# Fitting a nanobody to a SEL1-like repeat protein

The surface this nanobody covers is mostly helical, with a hydrophobic patch of leucine, methionine and phenylalanine beside charged and polar side chains. It belongs to a bacterial SEL1-like repeat protein.

Target sequence: MRTSIVVISCVLLSANAALAQDCKDGLAAYATEDYPKAVTIFQPLAAKGDDCAQYQLGEMYMQGKGVPQDKARALELFKKAAAQGNQKAKLMAGFLERK

Starting nanobody: QVKLEESGGGLVQAGRSLRLSCAASEHNFSNYHAGWFRQAPGKERESVAVILSSGGLTSYADSVKGRFTISRDNAKKTLYLQMNSLKPEDTAVYYCAALDRLGSYDVSWGQGTQVTVSS

Predicted complex (target, then binder):
């Protein structure tokens, strides 16, 4: 089945990258403006509850870097990171809620 | 980690104005979102105003909208808060804060400057 093979390959590749990497790896990609790579690193970390990655991915959605701009998605990510005590995310969630 | 130093606080009569300044120590201040926060005795620290690193987008607490203006000068690495039409309710210690978007540090805080508004 064509679709299953493609999905499995993408999932396996993403899972391997996530297991080998942390938030600092995503930040390094971001610093070189490799936004697609930064998203690839931050997405699985954010899904696992990494508050640093949730904050950084939220910034990327807010600004539309490596992903289409989505302030609602950014706010959701900032709230998740803020719930874990991430002070930067708490400030950014407040900023987006106030307009 | 950026070091922040506030100035411009003091005792002022209600209805008057003050301008707070916050000097930042880092060359990369333009990468920071920045803000002013305040804390009255026995109360939680509250956000007063925030300005994004680009300098174009701002957010204000409802209690200060129309009276306070946040601004930044990235070339001088300085954050400002213009406080007009001051009220006794504005009495607090005012802190500047810098949010390092790209760094590993959470939020950097200044030492605070006292603002006291008398009737």
């Amino acid at each position: 089945m064509r679709t299953s093979i493609v999905v499995i390959s993408c999932v396996l590749l993403s899972a391997n990258a996530a297991l080998a990497q942390d938030c600092k790896d995503g930040l390094a990609a971001y610093a070189t403006e490799d936004y697609p790579k930064a998203v690839t690193i931050f997405q699985p970390l954010a899904a696992k509850g990494d508050d640093c990655a949730q904050y950084q991915l939220g910034e990327m959605y807010m600004q539309g870097k490596g992903v289409p701009q989505d302030k609602a998605r950014a706010l959701e990510l900032f709230k998740k990171a803020a719930a874990q005590g991430n002070q930067k995310a708490k400030l950014m969630a407040g900023f987006l809620e106030r307009k | 980690q950026v070091k922040l130093e506030e100035s411009g606080g003091g005792l002022v009569q209600a209805g008057r104005s003050l301008r707070l300044s916050c000097a930042a120590s880092e060359h990369n201040f333009s990468n920071y979102h920045a803000g002013w926060f305040r804390q009255a005795p026995g109360k939680e620290r509250e956000s007063v105003a925030v300005i994004l690193s680009s300098g174009g987008l701002t957010s204000y607490a409802d209690s200060v909208k129309g009276r306070f203006t946040i601004s930044r000068d990235n070339a001088k690495k300085t954050l400002y808060l213009q406080m007009n039409s001051l009220k006794p309710e504005d009495t607090a210690v005012y802190y500047c804060a810098a949010l390092d978007r790209l760094g590993s540090y959470d939020v950097s805080w200044g030492q605070g400057t006292q603002v006291t508004v008398s009737s």

Every structure and effect described here is computed, not measured. Numbering runs sequentially along each chain, without an antibody numbering scheme. Residues belong to the nanobody unless marked as the target's. Each variant is built on and compared with the working design, the best so far.

## CDR3 and the edge of CDR2

What does Y105->M do in CDR3?

Result: It is predicted to be tolerated, with no real change, and is not kept. Tyrosine and methionine both just graze target K88, so the aromatic ring seems to contribute little.

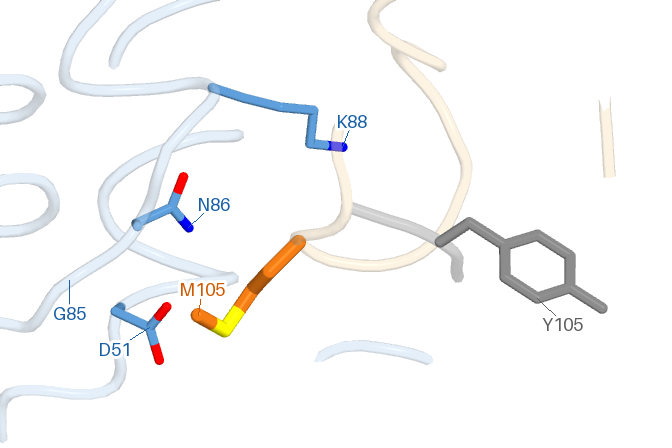
Y105->M near target D51, G85, N86 and K88, with the old side chain gray, the new one orange and target residues blue. These views use one predicted model apiece and draw its polar contacts as dashes; only those that persist from model to model count as bonds in the text.

How does T58->I/Y105->T compare?

Result: This pair is also predicted to be tolerated, leaving the starting design in place. In CDR2, I58 loses threonine's faint contact with target F95, while T105 still brushes target K88. L52 picks up target M62, to no evident benefit.

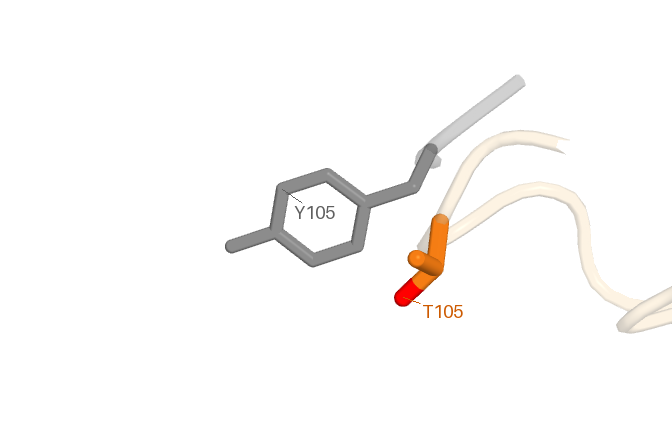
Y105->T, with no target residue near enough to draw.

What follows from D100->V/D106->H, both in CDR3?

Result: The variant is predicted to be damaging and is dropped. D100 normally hydrogen-bonds through its backbone to target K88, and D106 rests against target Q87. The variant cannot be placed reliably, so its contacts are unknown. Losing two negative charges near a lysine may matter, but neither replacement is tested alone.

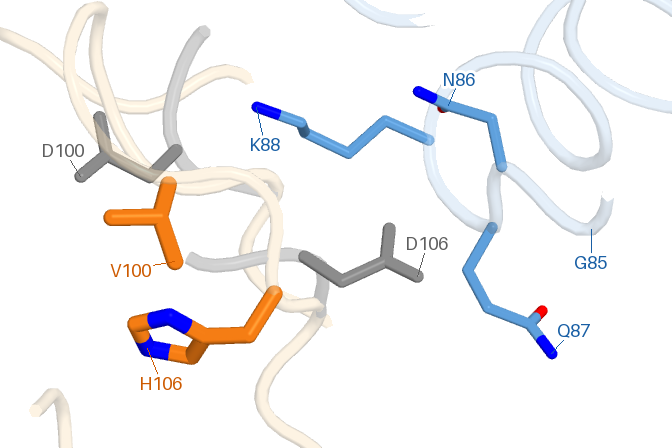
D100->V/D106->H near target G85, N86, Q87 and K88.

How does CDR2 respond to L52->I/T58->H?

Result: The replacements are predicted to be tolerated, without a gain, and are not adopted. Isoleucine lies against target F95 as the similarly hydrophobic leucine does, and H58 stays as peripheral as threonine.

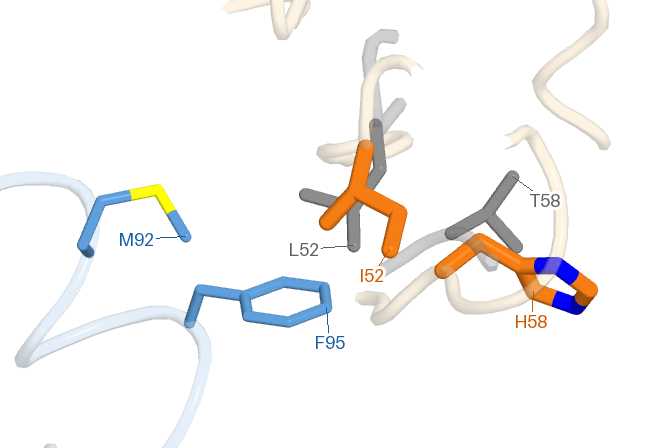
L52->I/T58->H beside target M92 and F95.

## Around target E59 and F95

What is the effect of N31->R/R101->P, in CDR1 and CDR3?

Result: This variant is predicted to be advantageous and becomes the working design. Position 31 has no lasting target contact before or after. R101 forms a salt bridge with target E59 but also sits near the positive target K65. Proline instead packs against target E59 and makes a backbone hydrogen bond to target Q56. L52 gains target M62 and M92, while V107 loses target L91. Less charge repulsion and a stiffer loop could explain the gain, although the two replacements are not separated.

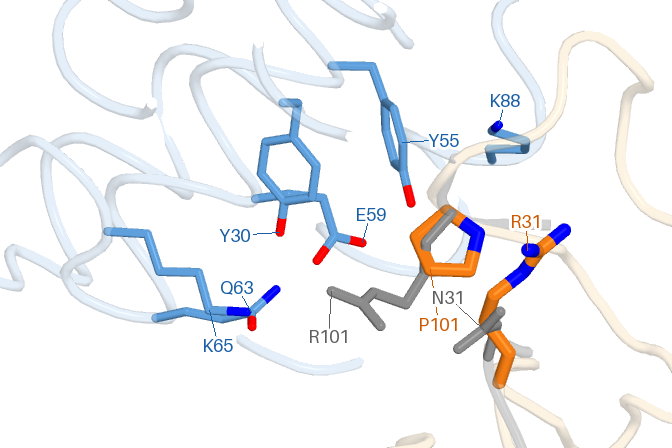
N31->R/R101->P with target Y30, Y55, E59, Q63, K65 and K88.

What happens with L52->V/S59->Q in CDR2?

Result: The prediction is that this pair is damaging, so it is set aside. L52 reaches target M62, M92 and F95, whereas the shorter valine keeps only the first. Q59 trades serine's packing against target F95 for a hydrogen bond to that residue's backbone. Thinner coverage of the hydrophobic patch is a plausible cause.

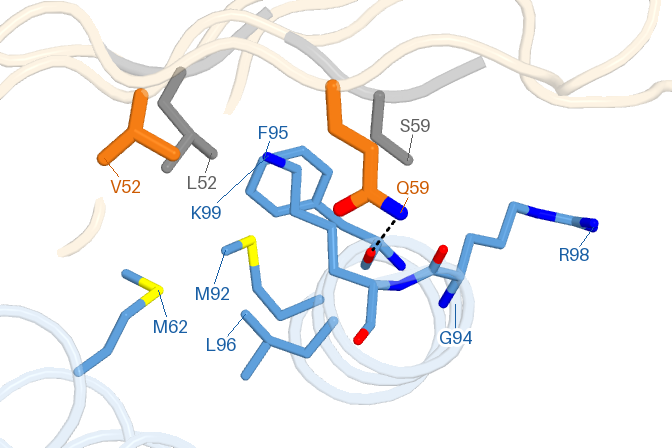
L52->V/S59->Q near target M62, M92, F95 and L96.

How does S59->M/L99->F, in CDR2 and CDR3, fare?

Result: It is predicted to be strongly advantageous, and both replacements enter the working design. S59 touches only target F95, but methionine spans target M62, F95 and L96. F99 keeps leucine's contacts with target K88 and L91 and adds target M92. Framework residues F37 and S47 now meet target F95, while L52 exchanges target M92 and F95 for target Q63, and H33 leaves target M92. The larger nonpolar side chains probably fill the patch better, with the credit belonging to the pair.

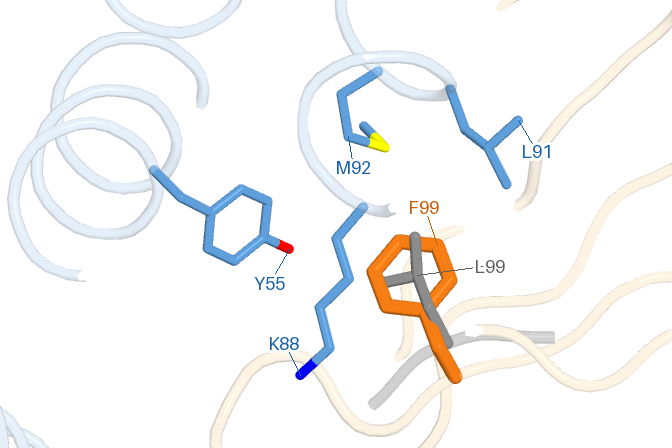
L99->F among target Y55, K88, L91 and M92.

## CDR3 and CDR1 on the target helices

What does L102->F do in CDR3?

Result: This replacement is predicted to be damaging, and leucine stays. L102 lies against target Y30, and phenylalanine reaches both that residue and target L27. The added contact does not explain the loss, though the rigid ring may fit less comfortably.

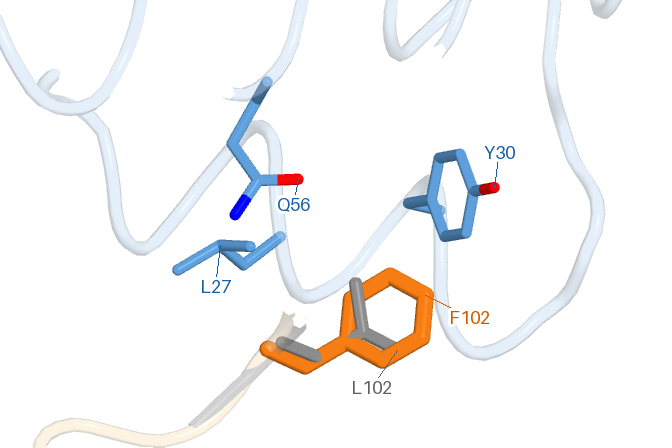
L102->F beside target L27, Y30 and Q56.

What about V107->I, near the end of CDR3?

Result: Isoleucine is predicted to be tolerated, with no net effect, so valine remains. Both branched side chains nestle against target Q87, K88 and L91. Nearby, P101 and S104 gain backbone hydrogen bonds to target K88 and Y105 bonds to target D51, but other loop contacts disappear.

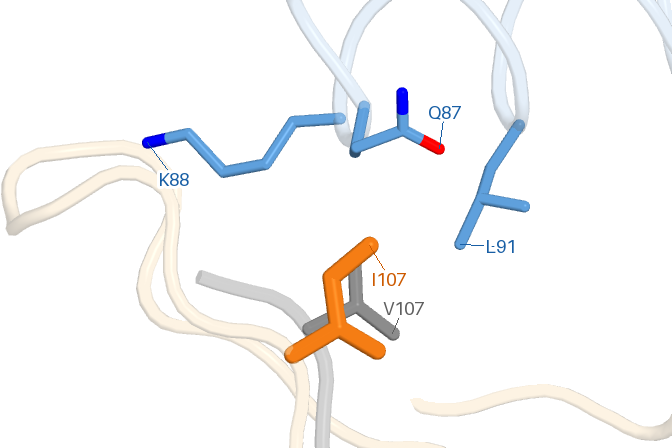
V107->I against target Q87, K88 and L91.

How does H33->F/F99->Q, in CDR1 and CDR3, compare?

Result: The variant is predicted to be severely damaging and is discarded. No dependable binding arrangement emerges. Phenylalanine cannot reproduce the hydrogen bond from H33 to target E59, and polar glutamine is a poor substitute for the ring packed against target K88, L91 and M92. Either loss could be responsible.

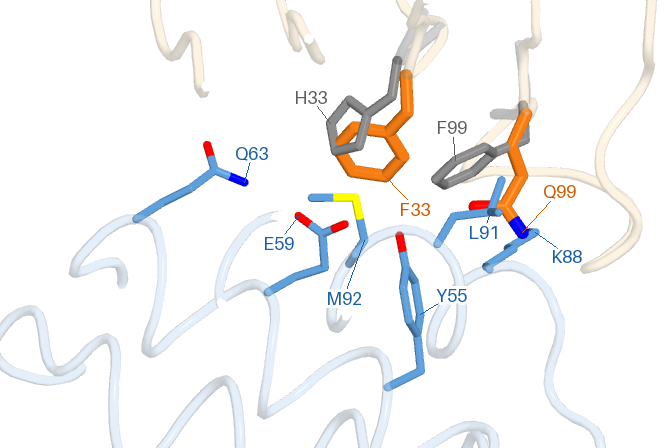
H33->F/F99->Q laid onto the earlier design's pose, with target Y55, E59, K88, L91 and M92.

What comes of H33->T/V107->P?

Result: This pair, too, is predicted to be severely damaging and is not kept. T33 loses the hydrogen bond to target E59 and only skims target K88 and L91. P107 retains target Q87 but lets go of target K88 and L91. The nanobody shifts, pulling F37 off target F95 and L52 off target M62 and Q63. New contacts, including V50 with target L91, apparently do not compensate.

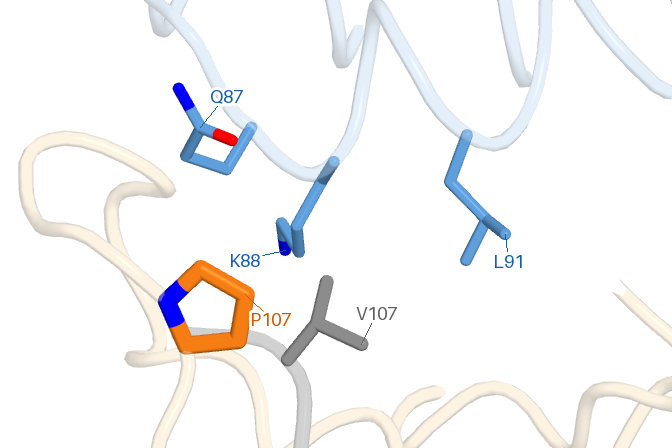
V107->P near target Q87, K88 and L91.

## The target's Q84–K88 stretch and the F95 patch

What is the effect of Y105->R?

Result: Arginine is predicted to be advantageous and joins the working design. At this stage, Y105 makes a backbone hydrogen bond to target K88. R105 forms a salt bridge with target D51, hydrogen-bonds to the backbone of target Q84, and lies along target G85 and N86. Its own backbone pairs with those of target Q87 and K88. P101 and S104 also gain backbone bonds to target K88, although S54 loses its bond to target Q63 and some packing is lost elsewhere. The loop appears better anchored overall.

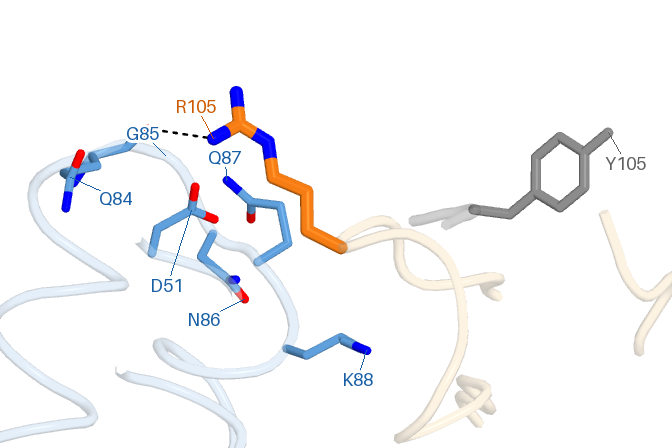
Y105->R with target D51, Q84, G85, N86, Q87 and K88, the old binder laid onto the new pose.

How does V50->D in CDR2 fare?

Result: The replacement is predicted to be severely damaging, so valine stays. Aspartate still touches target F95, but F37 no longer does. Holding a charge against an aromatic face, partly away from water, is likely to be costly.

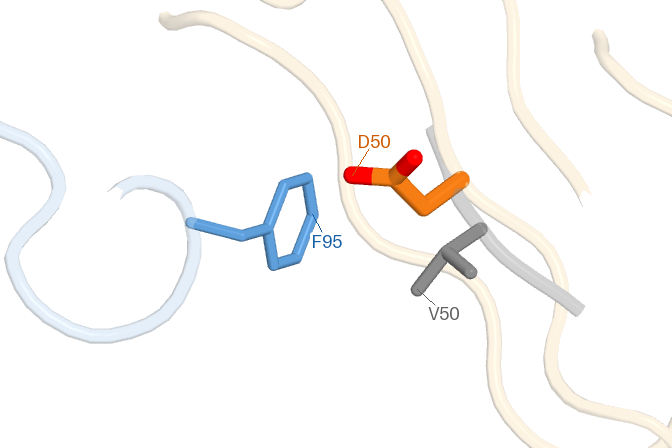
V50->D beside target F95.

What does R105->P do?

Result: Proline is predicted to be tolerated, performing about as well as arginine, which is retained. The salt bridge to target D51 and the contacts with target Q84 and G85 vanish. Packing against target N86 and backbone pairing with target Q87 and K88 survive. This suggests that backbone placement matters more here than charge, and that proline's rigidity may make up for the lost contacts.

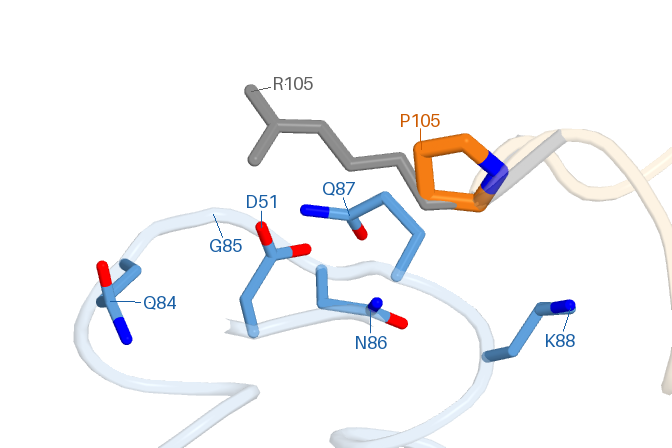
R105->P near target D51, Q84, G85, N86, Q87 and K88.

What follows from S104->W/V107->L in CDR3?

Result: Together they are predicted to be severely damaging, and neither is kept. W104 packs against target D51 and C52 but lacks serine's backbone bond to target K88. L107 keeps target L91 while losing target Q87 and K88. P101 also loses its bond to target K88, and R105 leaves target Q84 and G85. The added bulk may push the loop out of position.

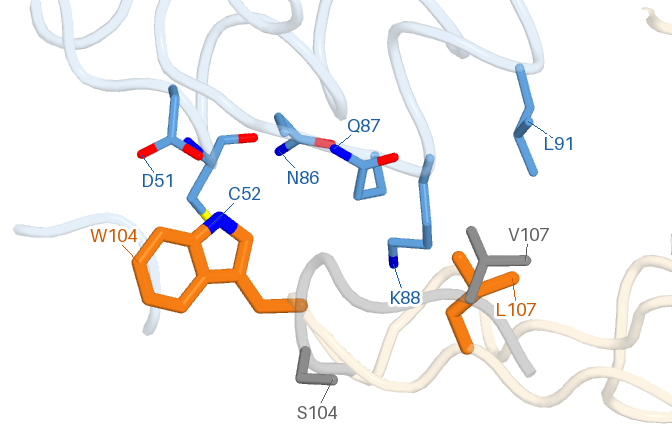
S104->W/V107->L with target D51, C52, Q87, K88 and L91.

How does V50->Y compare?

Result: Tyrosine is predicted to be damaging and is not adopted. It adds target M92 to valine's contact with target F95, but H33 loses its hydrogen bond to target E59. The large ring may crowd its neighbours. Alongside the aspartate variant, this suggests that position 50 suits a small, nonpolar residue.

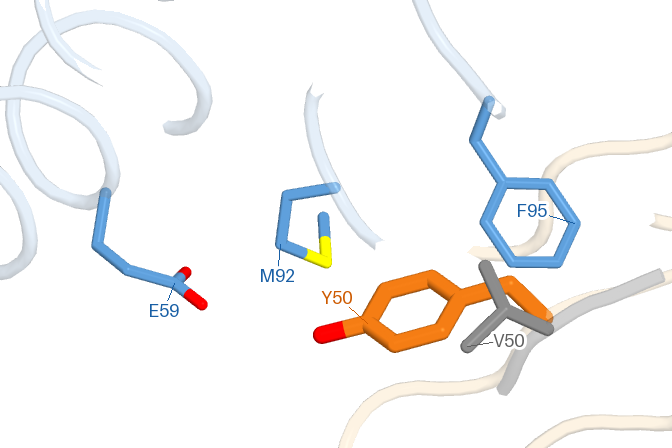
V50->Y near target E59, M92 and F95.

What happens with L52->A/P101->Q?

Result: The pair is predicted to be severely damaging, leaving the working design unchanged. Alanine loses leucine's contact with target Q63. Q101 keeps proline's backbone bonds to target Q56 and K88, adds hydrogen bonds to target Y30 and Q56, and packs against target Y30, Y55 and E59. However, the bond from H33 to target E59 disappears. That loss, the trimmed side chain or a looser loop could outweigh the additions.

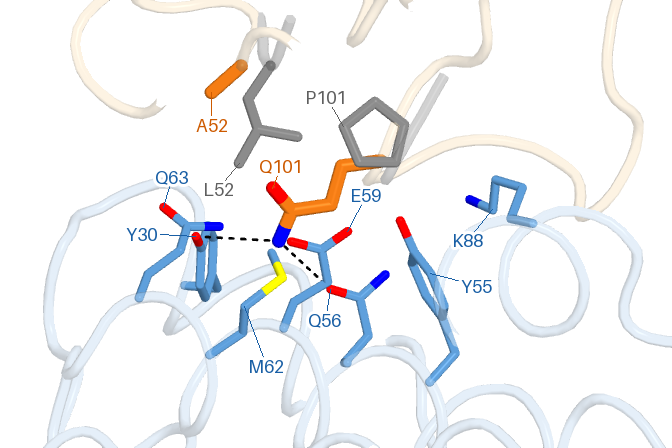
L52->A/P101->Q with target Y30, Y55, Q56, E59, Q63 and K88.

What does F99->N do?

Result: Asparagine is predicted to be severely damaging, and phenylalanine remains. The small polar side chain keeps target K88 but no longer reaches target L91 or M92. As a lone replacement, it points to hydrophobic coverage as a major need at this position.

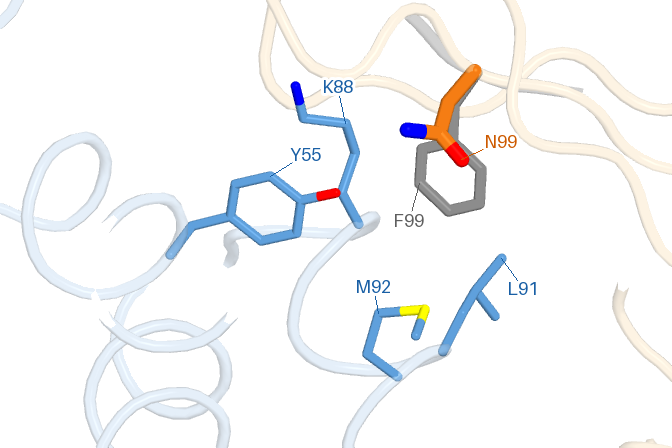
F99->N among target Y55, K88, L91 and M92.

## The whole interface

The best design carries N31->R/S59->M/L99->F/R101->P/Y105->R. It is predicted to be strongly advantageous relative to the start, and its interface is modelled with confidence.

Final nanobody: QVKLEESGGGLVQAGRSLRLSCAASEHNFSRYHAGWFRQAPGKERESVAVILSSGGLTMYADSVKGRFTISRDNAKKTLYLQMNSLKPEDTAVYYCAAFDPLGSRDVSWGQGTQVTVSS

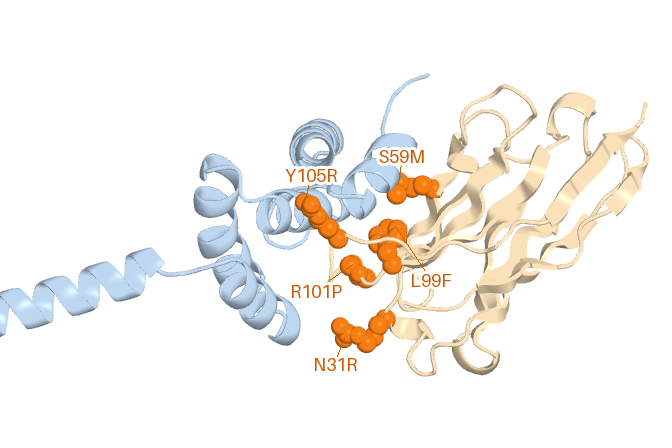
The final complex, with the target pale blue, the nanobody pale orange and side chains that differ from the start as orange spheres.

The predictions favor nonpolar coverage of target M62, L91, M92 and F95. That means phenylalanine at 99, methionine at 59 and a compact valine at 50, supported by framework residues F37, S47 and W109. They also favor a CDR3 whose backbone hydrogen-bonds to target Q56, Q87 and K88, with proline at 101, leucine at 102, arginine or proline at 105, and valine or isoleucine at 107. The bond from H33 to target E59 looks worth preserving, since several damaging variants lose it, though none replaces H33 alone.

The predictions disfavor a polar residue at 99, aspartate or tyrosine at 50, and phenylalanine at 102. Shortening L52, enlarging S104 and replacing D100 and D106 also call for caution, though each is seen only in a paired variant. On this surface, extra contacts seem to help only when the hydrophobic packing and the CDR3 backbone bonds stay in place.